Interviewer: How does our starting design, a 63-residue minibinder, sit on its target, Natterin-3 from Endopterygota?

Target: MPAYRWLSRSAGQSMPPTAVVGGRDIDGSTIYVGRAYHEGDMLPAKVIPDKNVAYVCHNGEEHPKHDFEVLAQGEFAWEFCSNGSVPSDAVIAGQTSDGEPLYVGRVLHNGAQTVGKVQPSHGCLYIPFDGEELSFKDYEVLVIH

Starting binder: VVDEAGYLEFAMDMARRIAAHYEREGELADNGKALLREVYGRMGEGDDPELYRTLAEVLEELQ

Here is the predicted structure of the unmutated complex.
């Protein structure tokens, strides 16, 4: 049976009561863990209900998404990882068009605790931030608990 | 405006995991080092004496 669920949402809808908090944006807005389709990829997303938007990152840029899925109904923890590594119990949140699994990662950056995509073949976490796709070699990974 | 106490709590929590990782692996990337420096600079010994000592030692080794 599934250890968790991805629940469909659009901008403006309320978060499920079991939605997973991924952090807090620089202005104090809560960030939830999500994912969204973008040009053939399913990408981990930062979902910000207070701003009626989710963000993904791809090819150097941050992209707004107004239809997305929210991670819910599970037990999770965070593990520190580096250089594209992910633990065997990591949540699979997406996939590139080429079939590579993508994972949920988290960092503290510039006053925000925020989430993005860990891409093992690239050796890093990428986050959507201030219009850009930023990379980090040290990060936390969301794992099933 | 970010809640300073809440941010420090998040940062200290992450710093504990980063320091433990460094103790096991012996290296950190630039963003991991920067976080440890930020946390050490923001916290005082009274916030968590053991973490404060650990960060001081790790940062000394990273010089």
């Amino acid at each position: 049976m599934p250890a968790y669920r991805w629940l469909s949402r659009s901008a403006g809808q309320s978060m499920p009561p079991t939605a997973v908090v991924g952090g807090r944006d620089i202005d104090g807005s809560t960030i939830y863990v999500g994912r969204a389709y973008h040009e053939g990829d399913m990408l981990p997303a930062k979902v910000i209900p207070d701003k009626n938007v989710a963000y993904v990152c791809h090819n150097g840029e941050e992209h707004p998404k107004h239809d997305f899925e929210v991670l819910a109904q599970g037990e999770f923890a965070w593990e520190f990882c580096s250089n594209g590594s992910v633990p065997s119990d990591a949540v699979i949140a997406g996939q590139t068009s080429d079939g590579e699994p993508l994972y949920v990662g988290r960092v503290l950056h510039n006053g925000a605790q925020t989430v993005g995509k860990v891409q093992p073949s690239h050796g890093c976490l990428y986050i959507p931030f201030d219009g850009e796709e930023l990379s980090f070699k040290d990060y936390e990974v969301l794992v099933i608990h | 405006v970010v809640d300073e106490a809440g941010y420090l709590e998040f940062a200290m929590d992450m710093a504990r995991r980063i320091a433990a990782h460094y103790e096991r692996e012996g290296e950190l990337a630039d963003n991991g080092k920067a976080l440890l420096r930020e946390v050490y600079g923001r916290m005082g010994e009274g916030d968590d004496p053991e973490l404060y000592r650990t960060l001081a030692e790790v940062l000394e080794e990273l010089q």

Designer: Its first helix lays Tyr7, Phe10, Met14, Ile18 and His21 across a surface made mostly of strands, including target Phe80 and Leu108, while binder Arg17 forms a salt bridge with target Glu140. Binder Ala29, in a loop, and Asn31, in the second helix, meet target Phe136 through Asp138. All structures and outcomes here are computed predictions about the interface, not measurements.

Interviewer: Call the best design so far the template. Is the p.Arg17Tyr variant predicted to bind worse than the template?

Designer: Yes, it is worse. Tyrosine has no positive charge to pair with target Glu140, which may outweigh any relief from repulsion by target Arg106. The variant has no reliable pose to check that against.

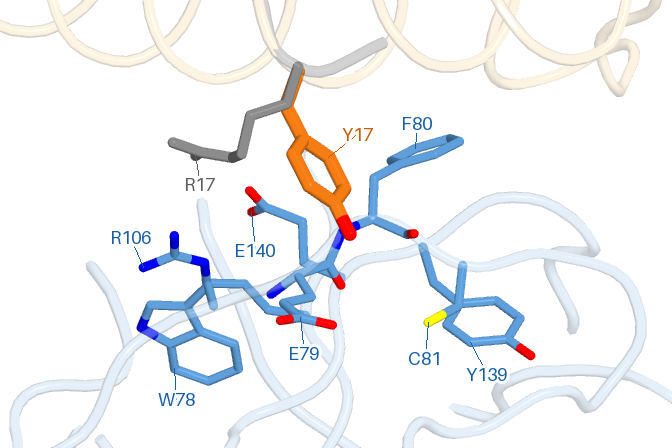
Binder p.Arg17Tyr overlaid on the earlier pose, with the old side chain gray, the new one orange, and target residues including Arg106 and Glu140 blue. In every panel, a dashed line is a polar contact in that particular model; the description keeps to bonds found in a majority of the models.

Interviewer: Suppose someone swaps in p.Asn31Gln. Would that be an upgrade?

Designer: No, a predicted downgrade. Binder Asn31 rests against target Phe136 and hydrogen-bonds to the backbone of target Asp138. Glutamine carries the same amide one carbon farther out, perhaps too far, though its placement is uncertain.

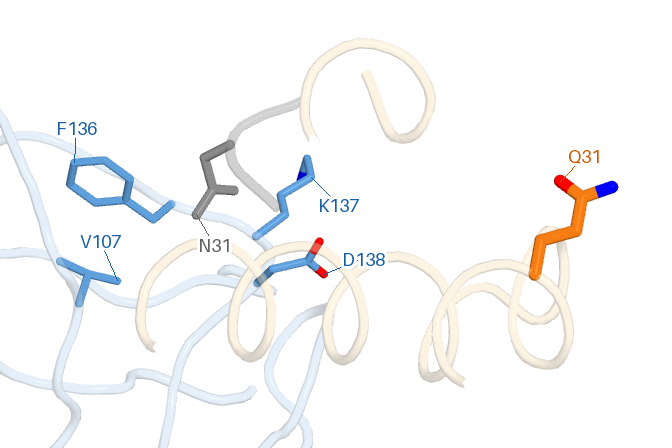
Binder p.Asn31Gln overlaid on the earlier pose, beside target Phe136 and Asp138.

Interviewer: True or false: p.Met14Val would cost the binder some predicted binding.

Designer: True, modelled binding drops. Binder Met14 reaches target Val107, Leu108 and Glu140. Short, branched valine probably cannot span that patch, and it suits helices less well, but no dependable structure shows where it goes.

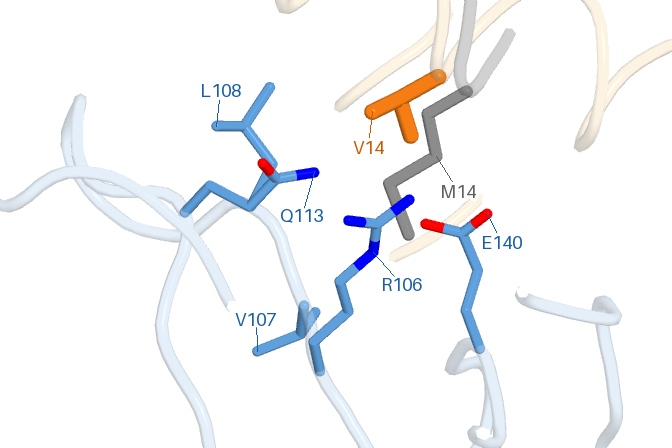
Binder p.Met14Val with target Val107, Leu108 and Glu140.

Interviewer: Is computed binding gained or reduced with p.Gly32Ser?

Designer: Gained, so this becomes the template. The glycine in the binder's second helix only grazes target Asp138, whereas serine sits against it and forms a hydrogen bond, a likely source of the gain. Elsewhere, binder Tyr7 and Arg17 pick up packing against target Leu108 and Glu140 respectively, while binder Met14 loses target Val107.

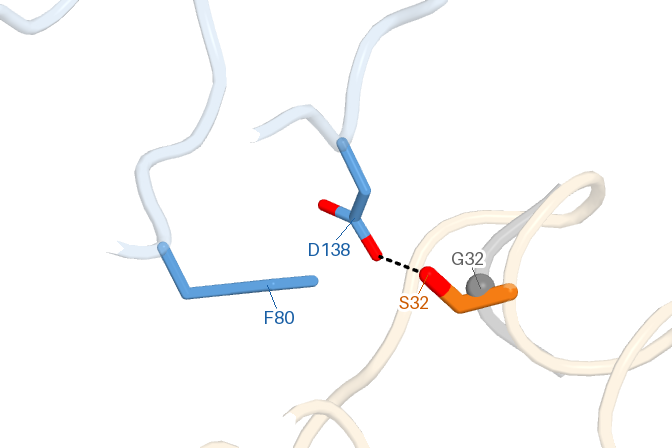
Binder p.Gly32Ser with target Phe80 and Asp138.

Interviewer: Does p.Asn31Ile undermine what the template already does well?

Designer: Yes, it is predicted to undermine it badly. Isoleucine might seem a good neighbour for target Phe136, but its side chain cannot replace asparagine's hydrogen bond to the target backbone. That is a chemical inference, since the pose is unresolved.

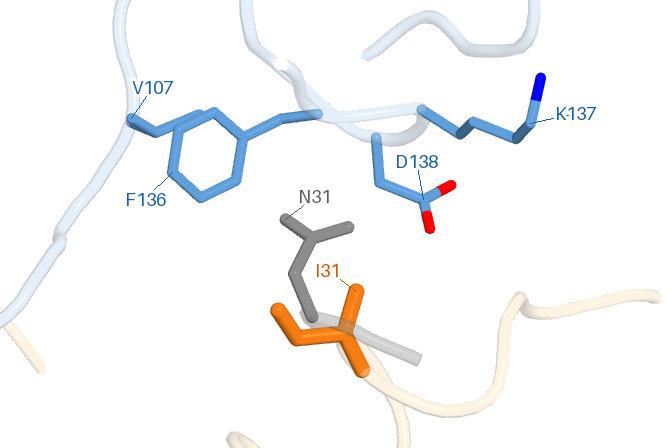
Binder p.Asn31Ile with target Phe136 and Asp138.

Interviewer: Is the p.Leu28Ser variant expected to bind worse than the template?

Designer: Yes, far worse. Leu28, in the binder's loop, hardly meets target Asp138, and the variant cannot be placed reliably, so the contacts don't explain it. Leucine may help hold the loop in shape.

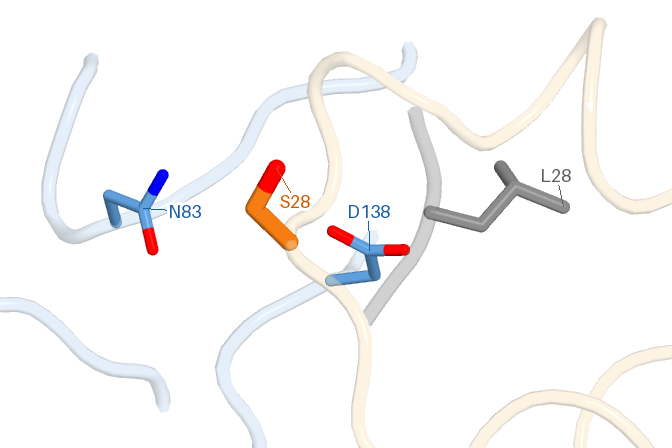
Binder p.Leu28Ser overlaid on the earlier pose, near target Asn83 and Asp138.

Interviewer: Suppose the next step is p.Ala29Arg. Is that an upgrade?

Designer: No, a large downgrade in the prediction. Binder Ala29 nestles against target Lys137 and Asp138, and its backbone hydrogen-bonds to the latter. Arginine's position is unclear, but it is plausibly too bulky for so close an approach.

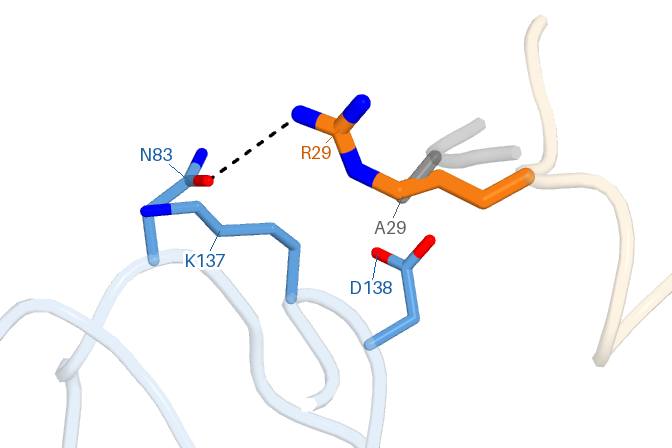
Binder p.Ala29Arg with target Lys137 and Asp138.

Interviewer: True or false: p.Phe10Ile would give up some modelled binding.

Designer: False; predicted binding rises sharply, and the mutation joins Ser32 in the template. In the binder's first helix, phenylalanine leans on target Arg24, while isoleucine meets target Leu108 and Gln113. A compact hydrophobic side chain probably fits better beside that leucine. Binder Arg17 also no longer sits close to the like-charged target Arg106.

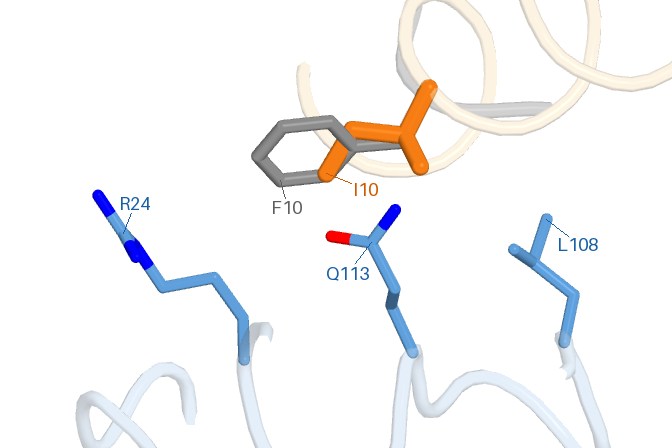
Binder p.Phe10Ile with target Arg24, Leu108 and Gln113.

Interviewer: Is predicted binding gained or reduced with p.Val2Leu?

Designer: Reduced. Val2, in the binder's opening loop, lies against target Asp27. Leucine contacts target Arg24 instead, suggesting that the longer side chain does not fit where valine does.

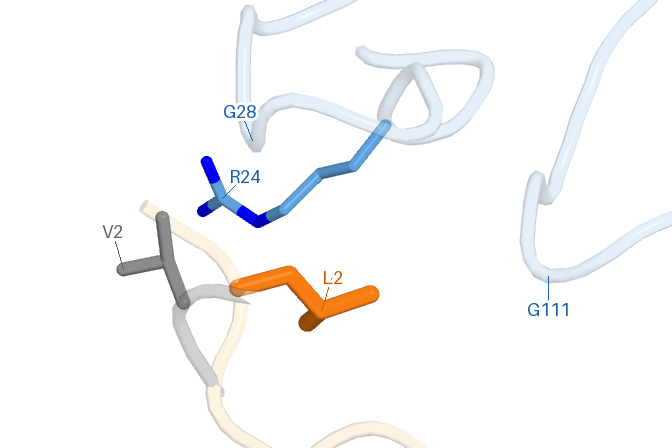
Binder p.Val2Leu, with the old binder overlaid on the new pose, near target Arg24, Gly28 and Gly111.

Interviewer: Does p.Val2Met undermine the template?

Designer: Yes, the prediction says it does. Methionine also trades target Asp27 for target Arg24. Its flexibility is no rescue, which points to a preference for something short at this binder position.

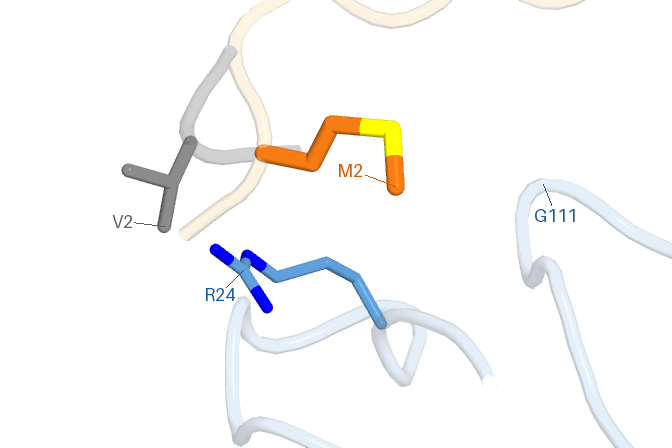
Binder p.Val2Met, with the old binder overlaid on the new pose, near target Arg24 and Gly111.

Interviewer: Is p.Arg17Lys computed to bind worse than the template?

Designer: No, it is better, and it is carried forward. Lysine keeps arginine's salt bridge to target Glu140 and its hydrogen bond to the backbone of target Trp78. It packs less against Glu140 and sits near the positive target Arg106, so its own contacts don't explain the gain. Binder Met14 now reaches target Phe80, which may contribute.

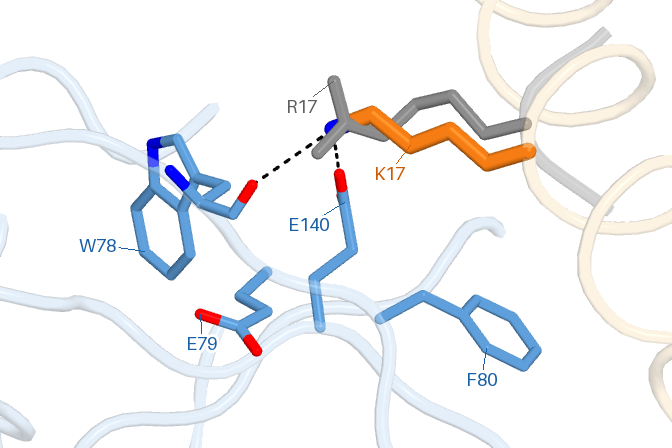
Binder p.Arg17Lys with target Trp78, Phe80 and Glu140.

Interviewer: Suppose someone then swaps in p.Lys17Leu. An upgrade?

Designer: No, a modelled downgrade. Leucine only brushes target Glu140, and both the salt bridge and the bond to target Trp78 disappear. Taken with tyrosine, this suggests binder position 17 needs a long, positively charged side chain.

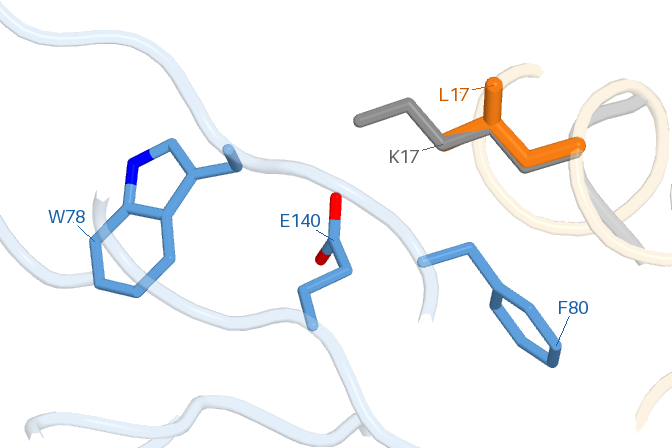
Binder p.Lys17Leu with target Trp78, Phe80 and Glu140.

Interviewer: True or false: on the current template, p.Asn31Gln would cost predicted binding.

Designer: True, it falls here too. Glutamine keeps the contact with target Phe136 and the bond to the backbone of target Asp138. However, binder Ala29 loses target Lys137, and binder Val2 loses a backbone-to-backbone hydrogen bond with target Ile26. Fitting the longer amide may shift the binder, at a cost that a new contact between binder Lys17 and target Phe80 does not repay.

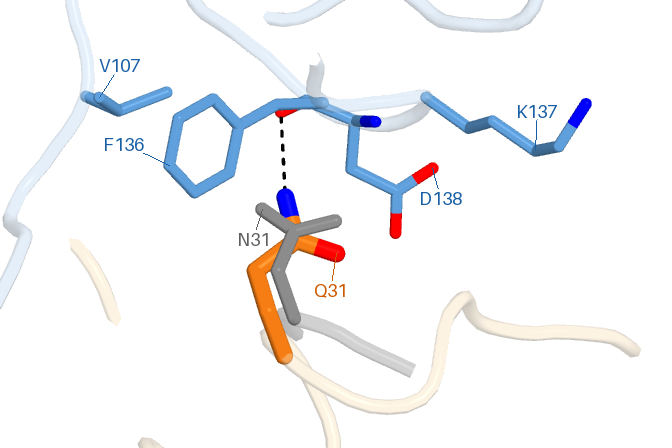
Binder p.Asn31Gln with target Phe136, Lys137 and Asp138.

Interviewer: Is modelled binding gained or reduced with p.Ala29Val?

Designer: Greatly reduced. Valine still touches target Lys137 and Asp138, but its backbone no longer bonds to Asp138, and the bond between binder Val2 and target Ile26 also goes. As with arginine, extra bulk probably holds the loop away from the target.

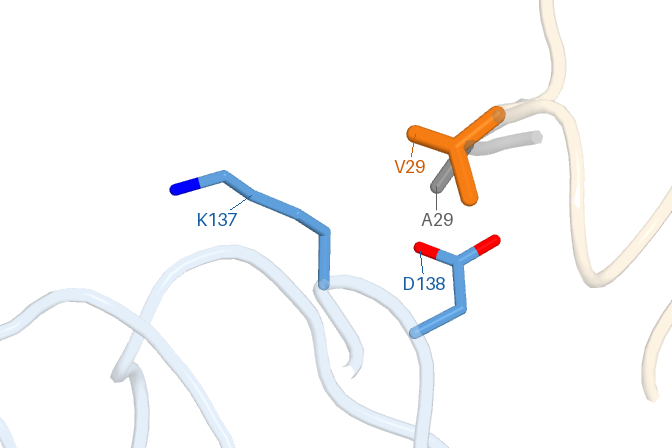
Binder p.Ala29Val with target Lys137 and Asp138.

Interviewer: Does p.Asn31Glu undermine what the template does well?

Designer: Yes, severely, according to the prediction. The contacts alone don't account for that: glutamate touches target Phe136 and hydrogen-bonds to the backbones of target Lys137 and Asp138. Binder Lys17 and His21 even gain contacts with target Phe80 and Ser82 respectively, though binder Ala29 loses target Lys137. Partly burying a negative charge near target Asp138 may cost more than those bonds return.

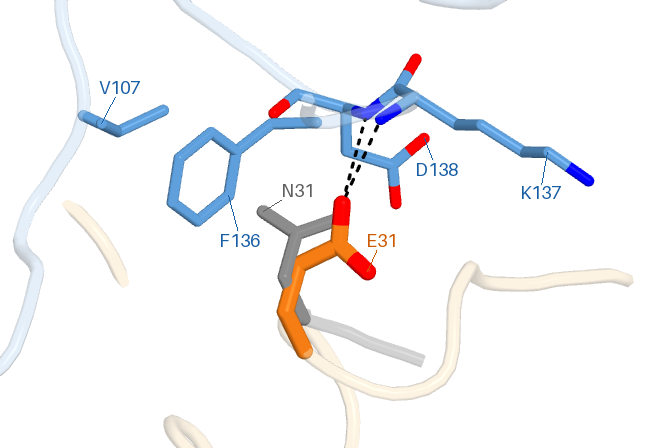
Binder p.Asn31Glu with target Phe136, Lys137 and Asp138.

Interviewer: Is the p.Tyr7Thr variant predicted to bind worse than the template?

Designer: Yes, it is worse. The ring of binder Tyr7 covers target Leu108 and Gly111, while threonine merely skims target Arg24. Binder Val1 also loses target Gly111, and binder Asp3 loses its salt bridge to target Arg24, so the ring may help seat the binder's opening loop.

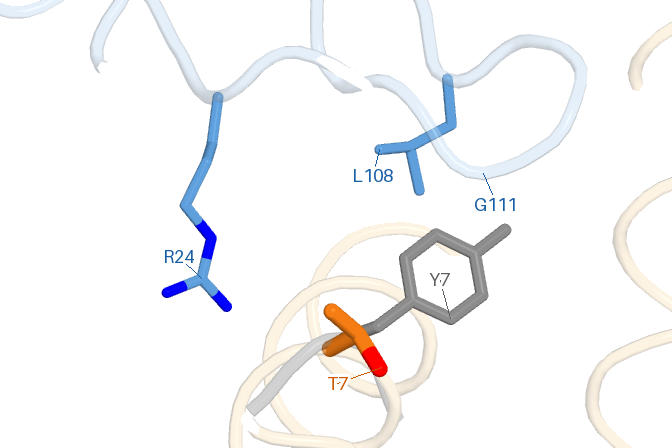
Binder p.Tyr7Thr with target Arg24, Leu108 and Gly111.

Interviewer: Which design comes out best overall?

Designer: The one carrying p.Phe10Ile + p.Arg17Lys + p.Gly32Ser. It is predicted to bind far better than the start, with a confidently modelled interface.

Final binder: VVDEAGYLEIAMDMARKIAAHYEREGELADNSKALLREVYGRMGEGDDPELYRTLAEVLEELQ

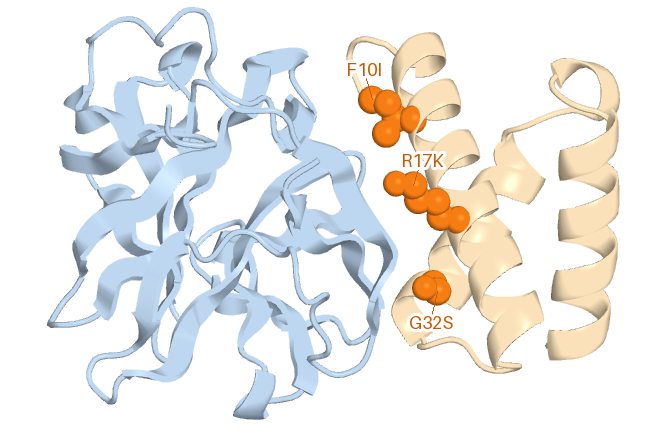
The whole final complex, with the target pale blue, the binder pale orange, and binder Ile10, Lys17 and Ser32 as orange spheres.

Interviewer: So what does this target want from a binder?

Designer: The predictions favor a hydrophobic face, with binder Tyr7, Ile10, Met14 and Leu35 around target Leu108, and binder Met14, Ile18 and His21 against target Phe80. Size matters position by position: a large ring at 7, a compact branched side chain at 10 and a long one at 14. Binder position 17 does best with a positive charge for target Glu140, lysine ahead of arginine.

Around target Asp138, they favor small residues and close hydrogen bonds: alanine at binder position 29, asparagine at 31 and serine at 32. Binder Val2 is worth keeping beside target Ile26 and Asp27, and so is binder Leu28 despite its minimal contact. The changes to avoid most are extra bulk at 29, a hydrophobic or acidic replacement at 31, and a small polar residue at 28.